The target is ribonuclease P protein component 1 from a Candidatus Woesearchaeota archaeon, a subunit of the enzyme that trims the 5′ ends of precursor tRNAs.

Target sequence: MITTHTLNVARHELIGLAASIVAATNPRLVGTTGIVVDETKHFVTIDTSRGRKRVPKRACTFRFGGVDIEGRDIEVAPEERIKLKVNHGRS

The site combines a hydrophobic patch (target Ile15, Ile35 and Val37) with acidic residues (Glu13, Asp38, Glu39 and Asp47), a turn leading to Arg52, and a helical stretch from Pro78 to Val86. The binder, an 89-residue minibinder, meets it with its second and third helices and the loop between them.

Starting design: DNSKREKRIFRKYYGLLKSFYVRLERIDKSGKISSKRKIKLAVRLFLRARKEIRKLVKSLPSRSSYVYRIIRLFVKIKKLAIKIIEKNQ

All structures and outcomes described here come from computation, and no affinity has been measured. Mutations always refer to the binder, and each variant is compared with the running best, initially the starting design.

The first variant combines R50H, S62W, V75H and E86D, and is expected to reduce affinity sharply. Binder Arg50 forms salt bridges with target Glu13 and Glu79, both of which the shorter histidine loses. Binder Trp62 abandons the serine's hydrogen bond to target Asp47 and lies on the hydrophobic patch in a shifted pose. Binder His75 reaches target Glu13 and Ile15, and binder Asp86 pairs with target Arg11, but these gains apparently fall short.

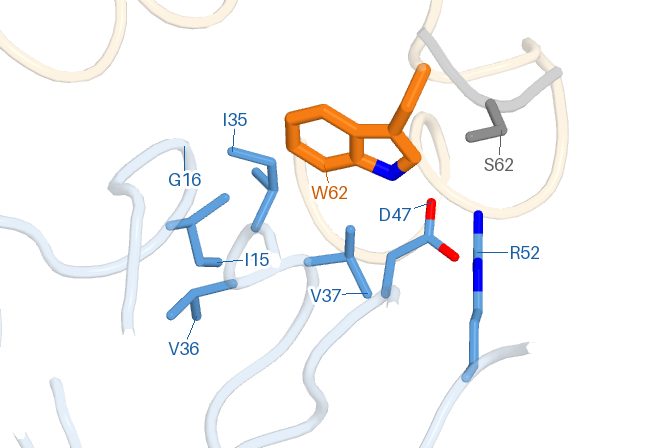
S62W near target Ile15, Ile35, Val37 and Asp47, with the old binder laid onto the new pose, the old side chain gray, the new one orange and target residues blue. Each close-up shows one of several predicted models, with close polar atoms joined by dashes; a bond that most other predictions lack is treated as absent in the text.

L47Q with S62Y is expected to hurt considerably. Binder Leu47 rests against target Glu79 and Ile82, whereas the polar glutamine finds no lasting partner. Binder Tyr62 trades the hydrogen bond to target Asp47 for one to the backbone of target Thr48, and the neighbouring loop residues lose three backbone hydrogen bonds. Either mutation could be responsible.

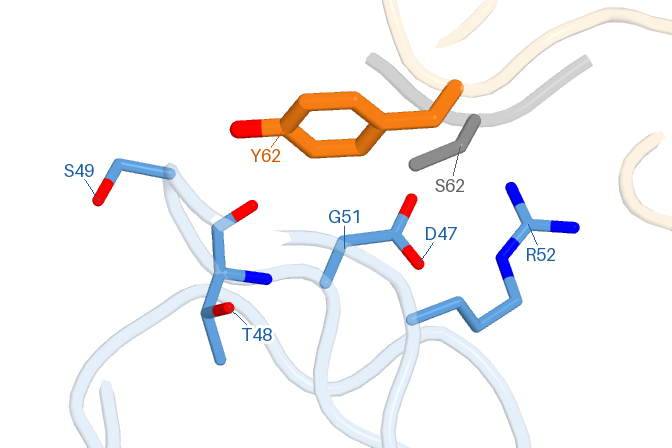
S62Y beside target Asp47, Thr48 and Arg52.

For V43E and P61I, a large drop in affinity is expected. Binder Val43 touches target Val86, while the glutamate only grazes target Lys85. Binder Ile61 keeps the backbone hydrogen bond to target Arg52. Placing a charge at a hydrophobic contact may be costly, as may losing the proline's restraint on the loop.

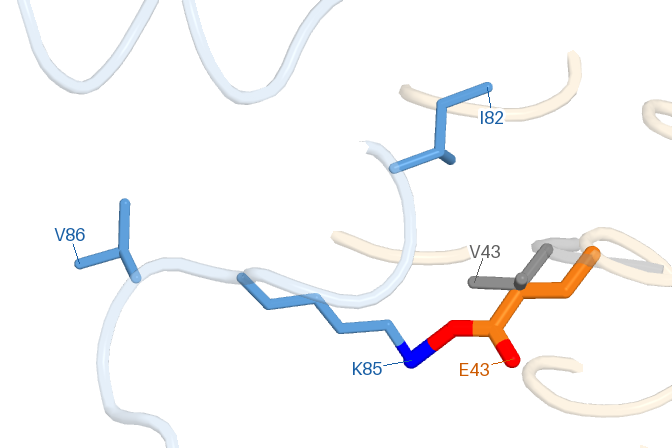
V43E with target Ile82, Lys85 and Val86.

Pairing I71F with A81S is expected to leave affinity about the same. Binder Ile71 contacts target Val37, and the larger ring also covers target Ile15, Gly16 and Ile35. Binder position 81 has no stable contact in either form. The broader coverage brings no evident gain, and the starting design remains the running best.

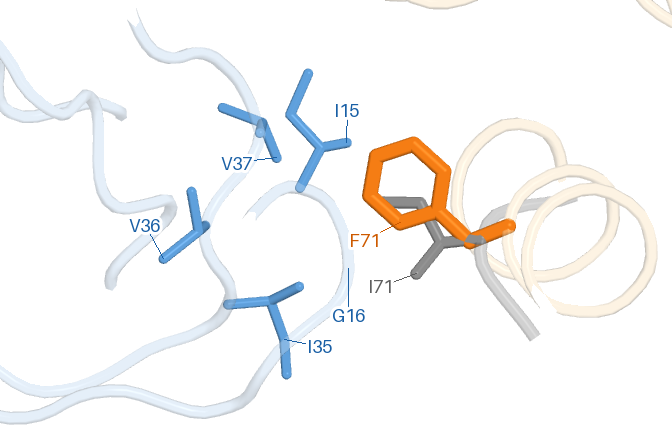
I71F with target Ile15, Gly16, Ile35 and Val37.

The variant carrying K40W and R50A is expected to hurt badly. Neither side chain at binder position 40 engages the target. Alanine at binder position 50 gives up both salt bridges and a hydrogen bond to the backbone of target Glu39, and the pose shifts. Removing a long cation from this acidic pocket is the likelier cause.

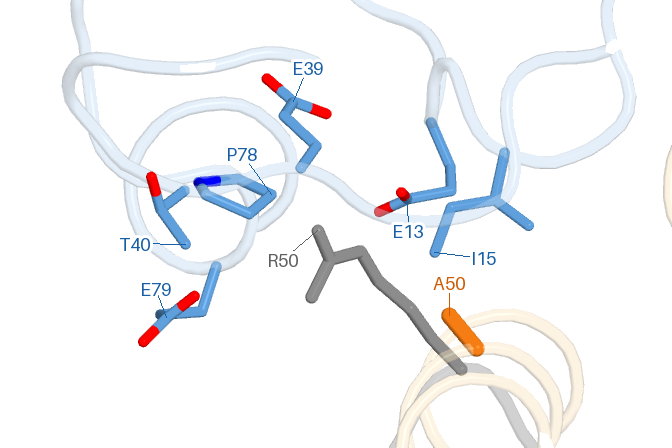
R50A among target Glu13, Glu39, Pro78 and Glu79.

S62W, this time with I82Q, is expected to reduce affinity. The tryptophan now lies along target residues 49 to 52, without the serine's hydrogen bond to target Asp47, and binder Pro61 and Arg63 lose their backbone hydrogen bonds. Binder Gln82, replacing a marginal isoleucine, reaches target Asn8. The bulky ring probably unsettles the loop.

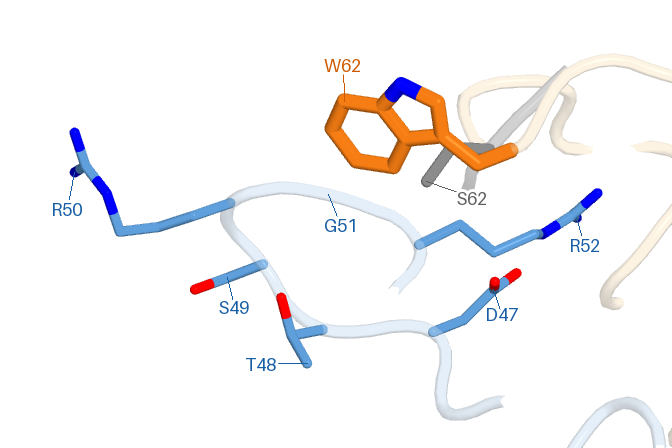
S62W alongside target Asp47, Ser49, Gly51 and Arg52.

Together, L60V and S62F are expected to lower affinity substantially. Binder Val60 preserves the backbone hydrogen bond to target Arg52, and binder Phe62 adds another. However, binder positions 62 and 63 lose their bonds to target Asp47, binder Pro61 loses its bond to target Arg52, and binder Tyr68 leaves target Ile35. Again an aromatic residue at position 62 accompanies a disrupted loop.

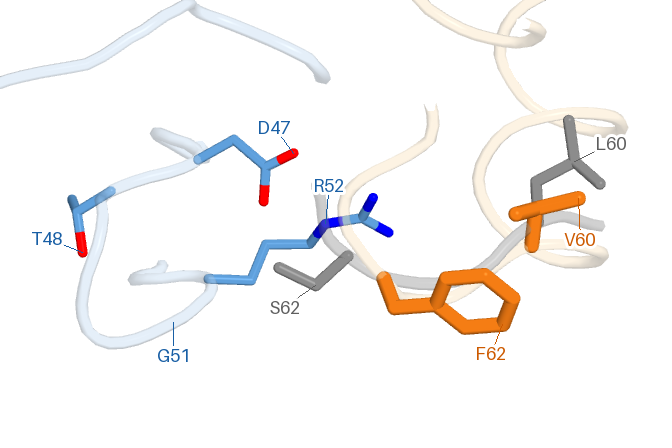
S62F and L60V near target Asp47, Gly51 and Arg52.

With L60Q and R63T, little change in affinity is expected. Binder Gln60 retains the backbone bond to target Arg52. Binder Thr63 exchanges the arginine's contacts with target Asp47 and Ser49 for a hydrogen bond to target Arg52, and binder Ser62 switches from Asp47 to Arg52 as well. The loop seems able to compensate by rearranging, so the serine's original bond is not indispensable.

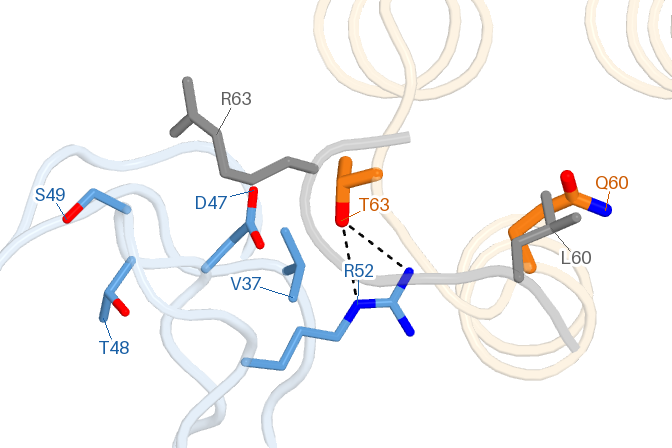
R63T and L60Q near target Asp47, Ser49 and Arg52.

F46H with Q89N is expected to enhance affinity. Binder Phe46 sits against target Glu13 and Ile82; histidine keeps both contacts and adds a hydrogen bond to the glutamate. A polar ring plausibly suits this half-charged, half-hydrophobic spot. The binder's terminal residue 89 only brushes the target in either form, which points to His46 without isolating it. Both mutations enter the running best.

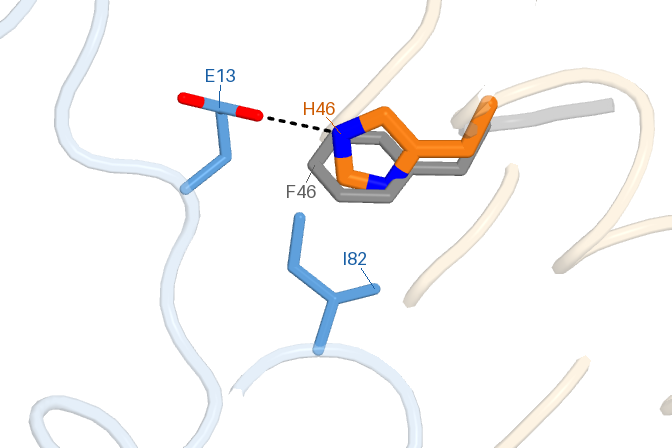
F46H with target Glu13 and Ile82.

A variant with V43A, L47E, R63W and V67A is expected to hurt severely. The two alanines give up faint contacts. Binder Glu47 loses the leucine's contacts with target Ile82 and Lys83 and brings a like charge near target Glu79. Although binder Trp63 gains contact with target Thr48, the pose shifts, breaking the bonds from binder His46 to target Glu13 and from binder Arg50 to target Glu79.

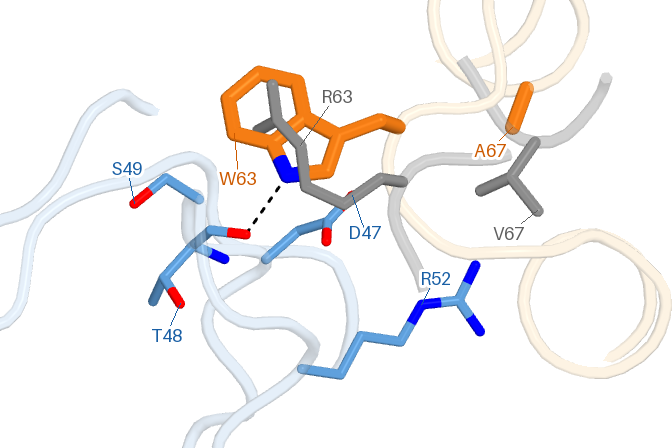
R63W and V67A near target Asp47, Thr48, Ser49 and Arg52.

Lower affinity is expected from R54V and P61T. Binder Val54 still touches target Asp38 but cannot reproduce the arginine's salt bridge. Binder Thr61 maintains the backbone bond to target Arg52. The lost charge pair is a plausible explanation, though a more flexible loop could contribute.

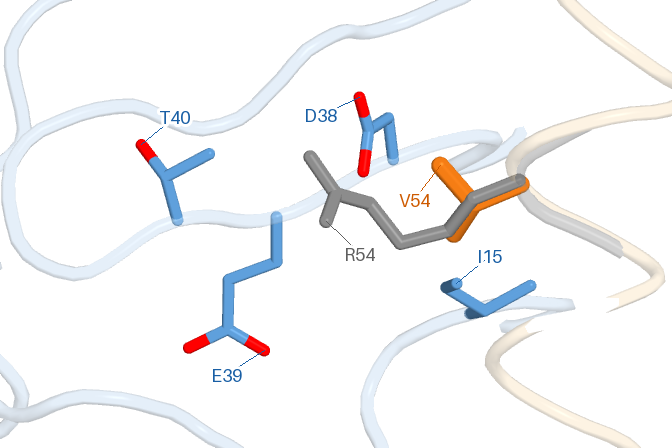
R54V beside target Asp38.

Combining R50N, R54Y, R63L and Y68F is expected to reduce affinity greatly. The binder cannot be placed reliably, so its new contacts are unknown. The mutations remove the arginines that pair with target Glu13, Glu79 and Asp38, along with the tyrosine hydroxyl available to bond with target Asp47. Stripping so many partners from an acidic surface probably accounts for the result.

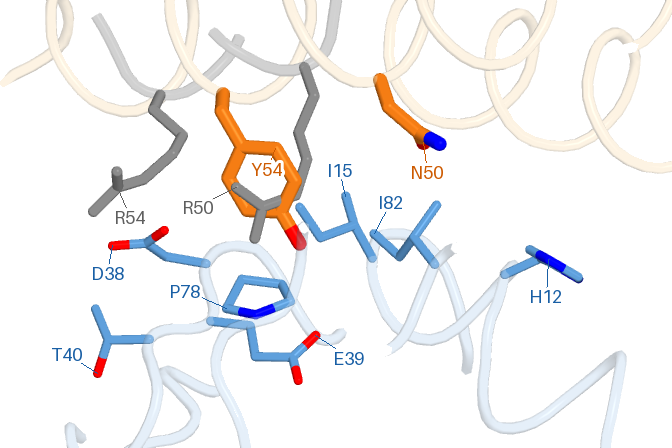
R54Y and R50N with target Asp38, Glu39 and Pro78, in an uncertain pose.

L47Y plus V75I is expected to hurt. Binder Leu47 spans target Glu79, Ile82 and Lys83, whereas tyrosine retains only Glu79. Binder Ile75 makes firmer contact with target Gly16 than the valine does, seemingly too little to compensate. A compact aliphatic side chain appears to fit the target helix better.

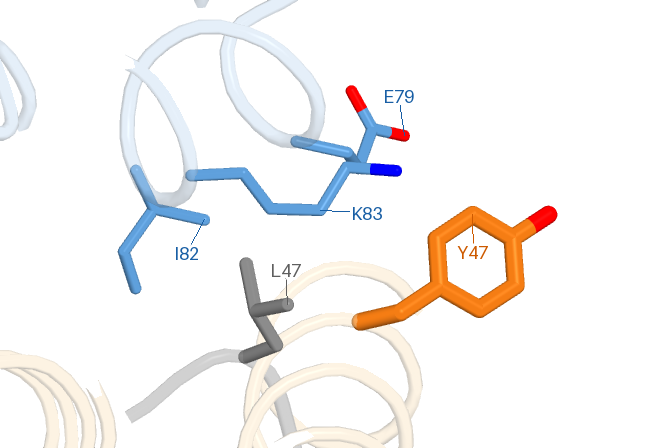
L47Y with target Glu79, Ile82 and Lys83.

The set Y21F, R48E, K78A and I82D is expected to help. Binder positions 21 and 48 stay clear of the target. Binder Ala78 still touches target Glu13 but loses the lysine's hydrogen bonds to the backbone of target Glu13 and Ile15, while binder Asp82 comes just within reach of target His12. Elsewhere, binder Ile39, Val57 and Ile71 gain contacts with target Val86, Arg52 and Ile15, respectively. The helices may settle more closely, but the contacts do not identify which mutation matters. All four are carried forward.

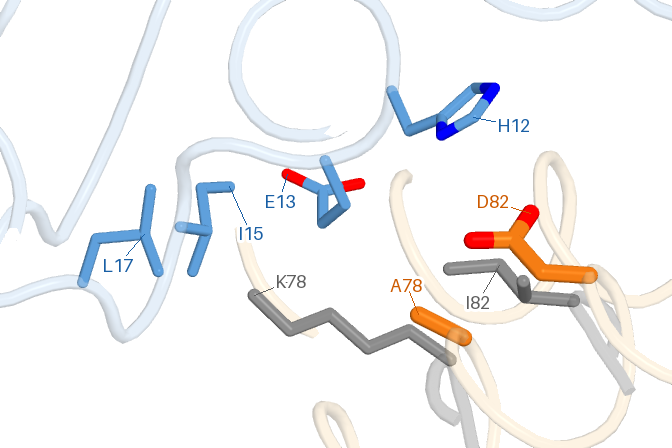
K78A and I82D near target His12, Glu13 and Ile15.

I70F and I71F together are expected to reduce affinity. Binder position 70 makes no lasting contact before or after. Binder Ile71 now reaches target Ile15 and Val37, and phenylalanine extends this to target Gly16 and Ile35, while binder Arg54 and Val57 lose some contact with target Asp38 and Arg52. As I71F belonged to a neutral variant earlier, the cost may arise from I70F or the changed background.

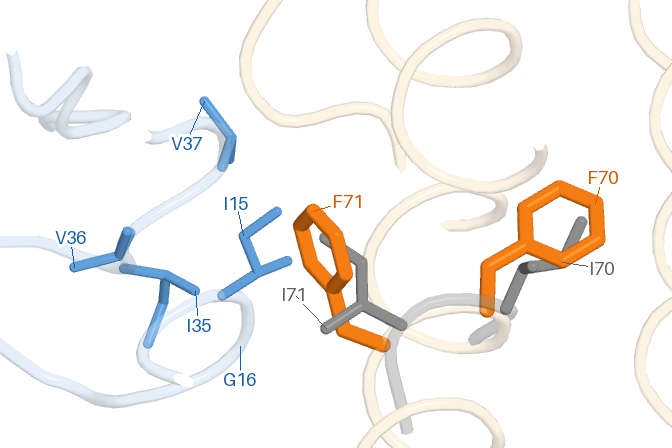
I71F and I70F near target Ile15, Gly16, Ile35 and Val37.

For V43W with H46K, the expectation is a steep loss of affinity. Binder Trp43 presses against target Ile82 and Lys83, which the valine only skims. Binder Lys46 keeps contact with target Ile82 but, despite its positive charge, loses the histidine's hold on target Glu13. Binder Ala78 also leaves that glutamate. Poorer engagement of target Glu13, crowding by the tryptophan, or both could be responsible.

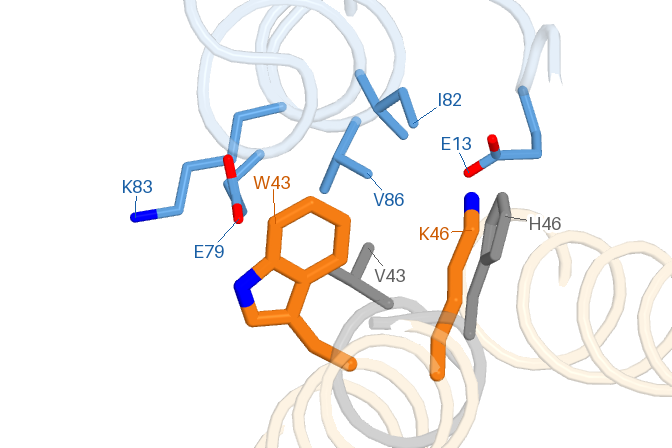
V43W and H46K with target Glu13, Ile82 and Lys83.

The best design overall carries Y21F, F46H, R48E, K78A, I82D and Q89N. Its interface is modelled with confidence, and it is expected to bind much more strongly than the starting design.

Final design: DNSKREKRIFRKYYGLLKSFFVRLERIDKSGKISSKRKIKLAVRLHLEARKEIRKLVKSLPSRSSYVYRIIRLFVKIAKLADKIIEKNN

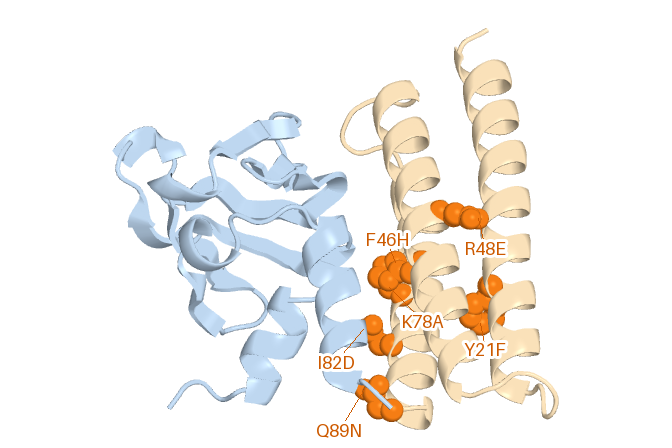
The final complex, with the target pale blue, the binder pale orange and side chains that differ from the start shown as orange spheres.

The predictions favor a binder that pairs with this target's acidic residues while covering the hydrophobic surface between them, although no mutation was tested alone. On the binder's second helix, they favor histidine at 46 for target Glu13, arginine at 50 for target Glu79 and the Glu39 backbone, arginine at 54 for target Asp38, and leucine at 47 against target Ile82. Binder Ile53, Val57, Ile71 and Phe74 supply hydrophobic cover for target Ile15 and Val37, and binder Tyr68 contacts both target Ile35 and Asp47. The binder loop at 60 to 63 holds target Asp47 and Arg52 largely through its backbone, with proline preferred at 61 and a small serine at 62. The predictions argue against aromatic residues at binder position 62, removing either arginine at 50 or 54, polar or bulky replacements at 47, and departures from valine at 43. Enlarging a side chain simply to touch more of the target brings no reliable predicted gain.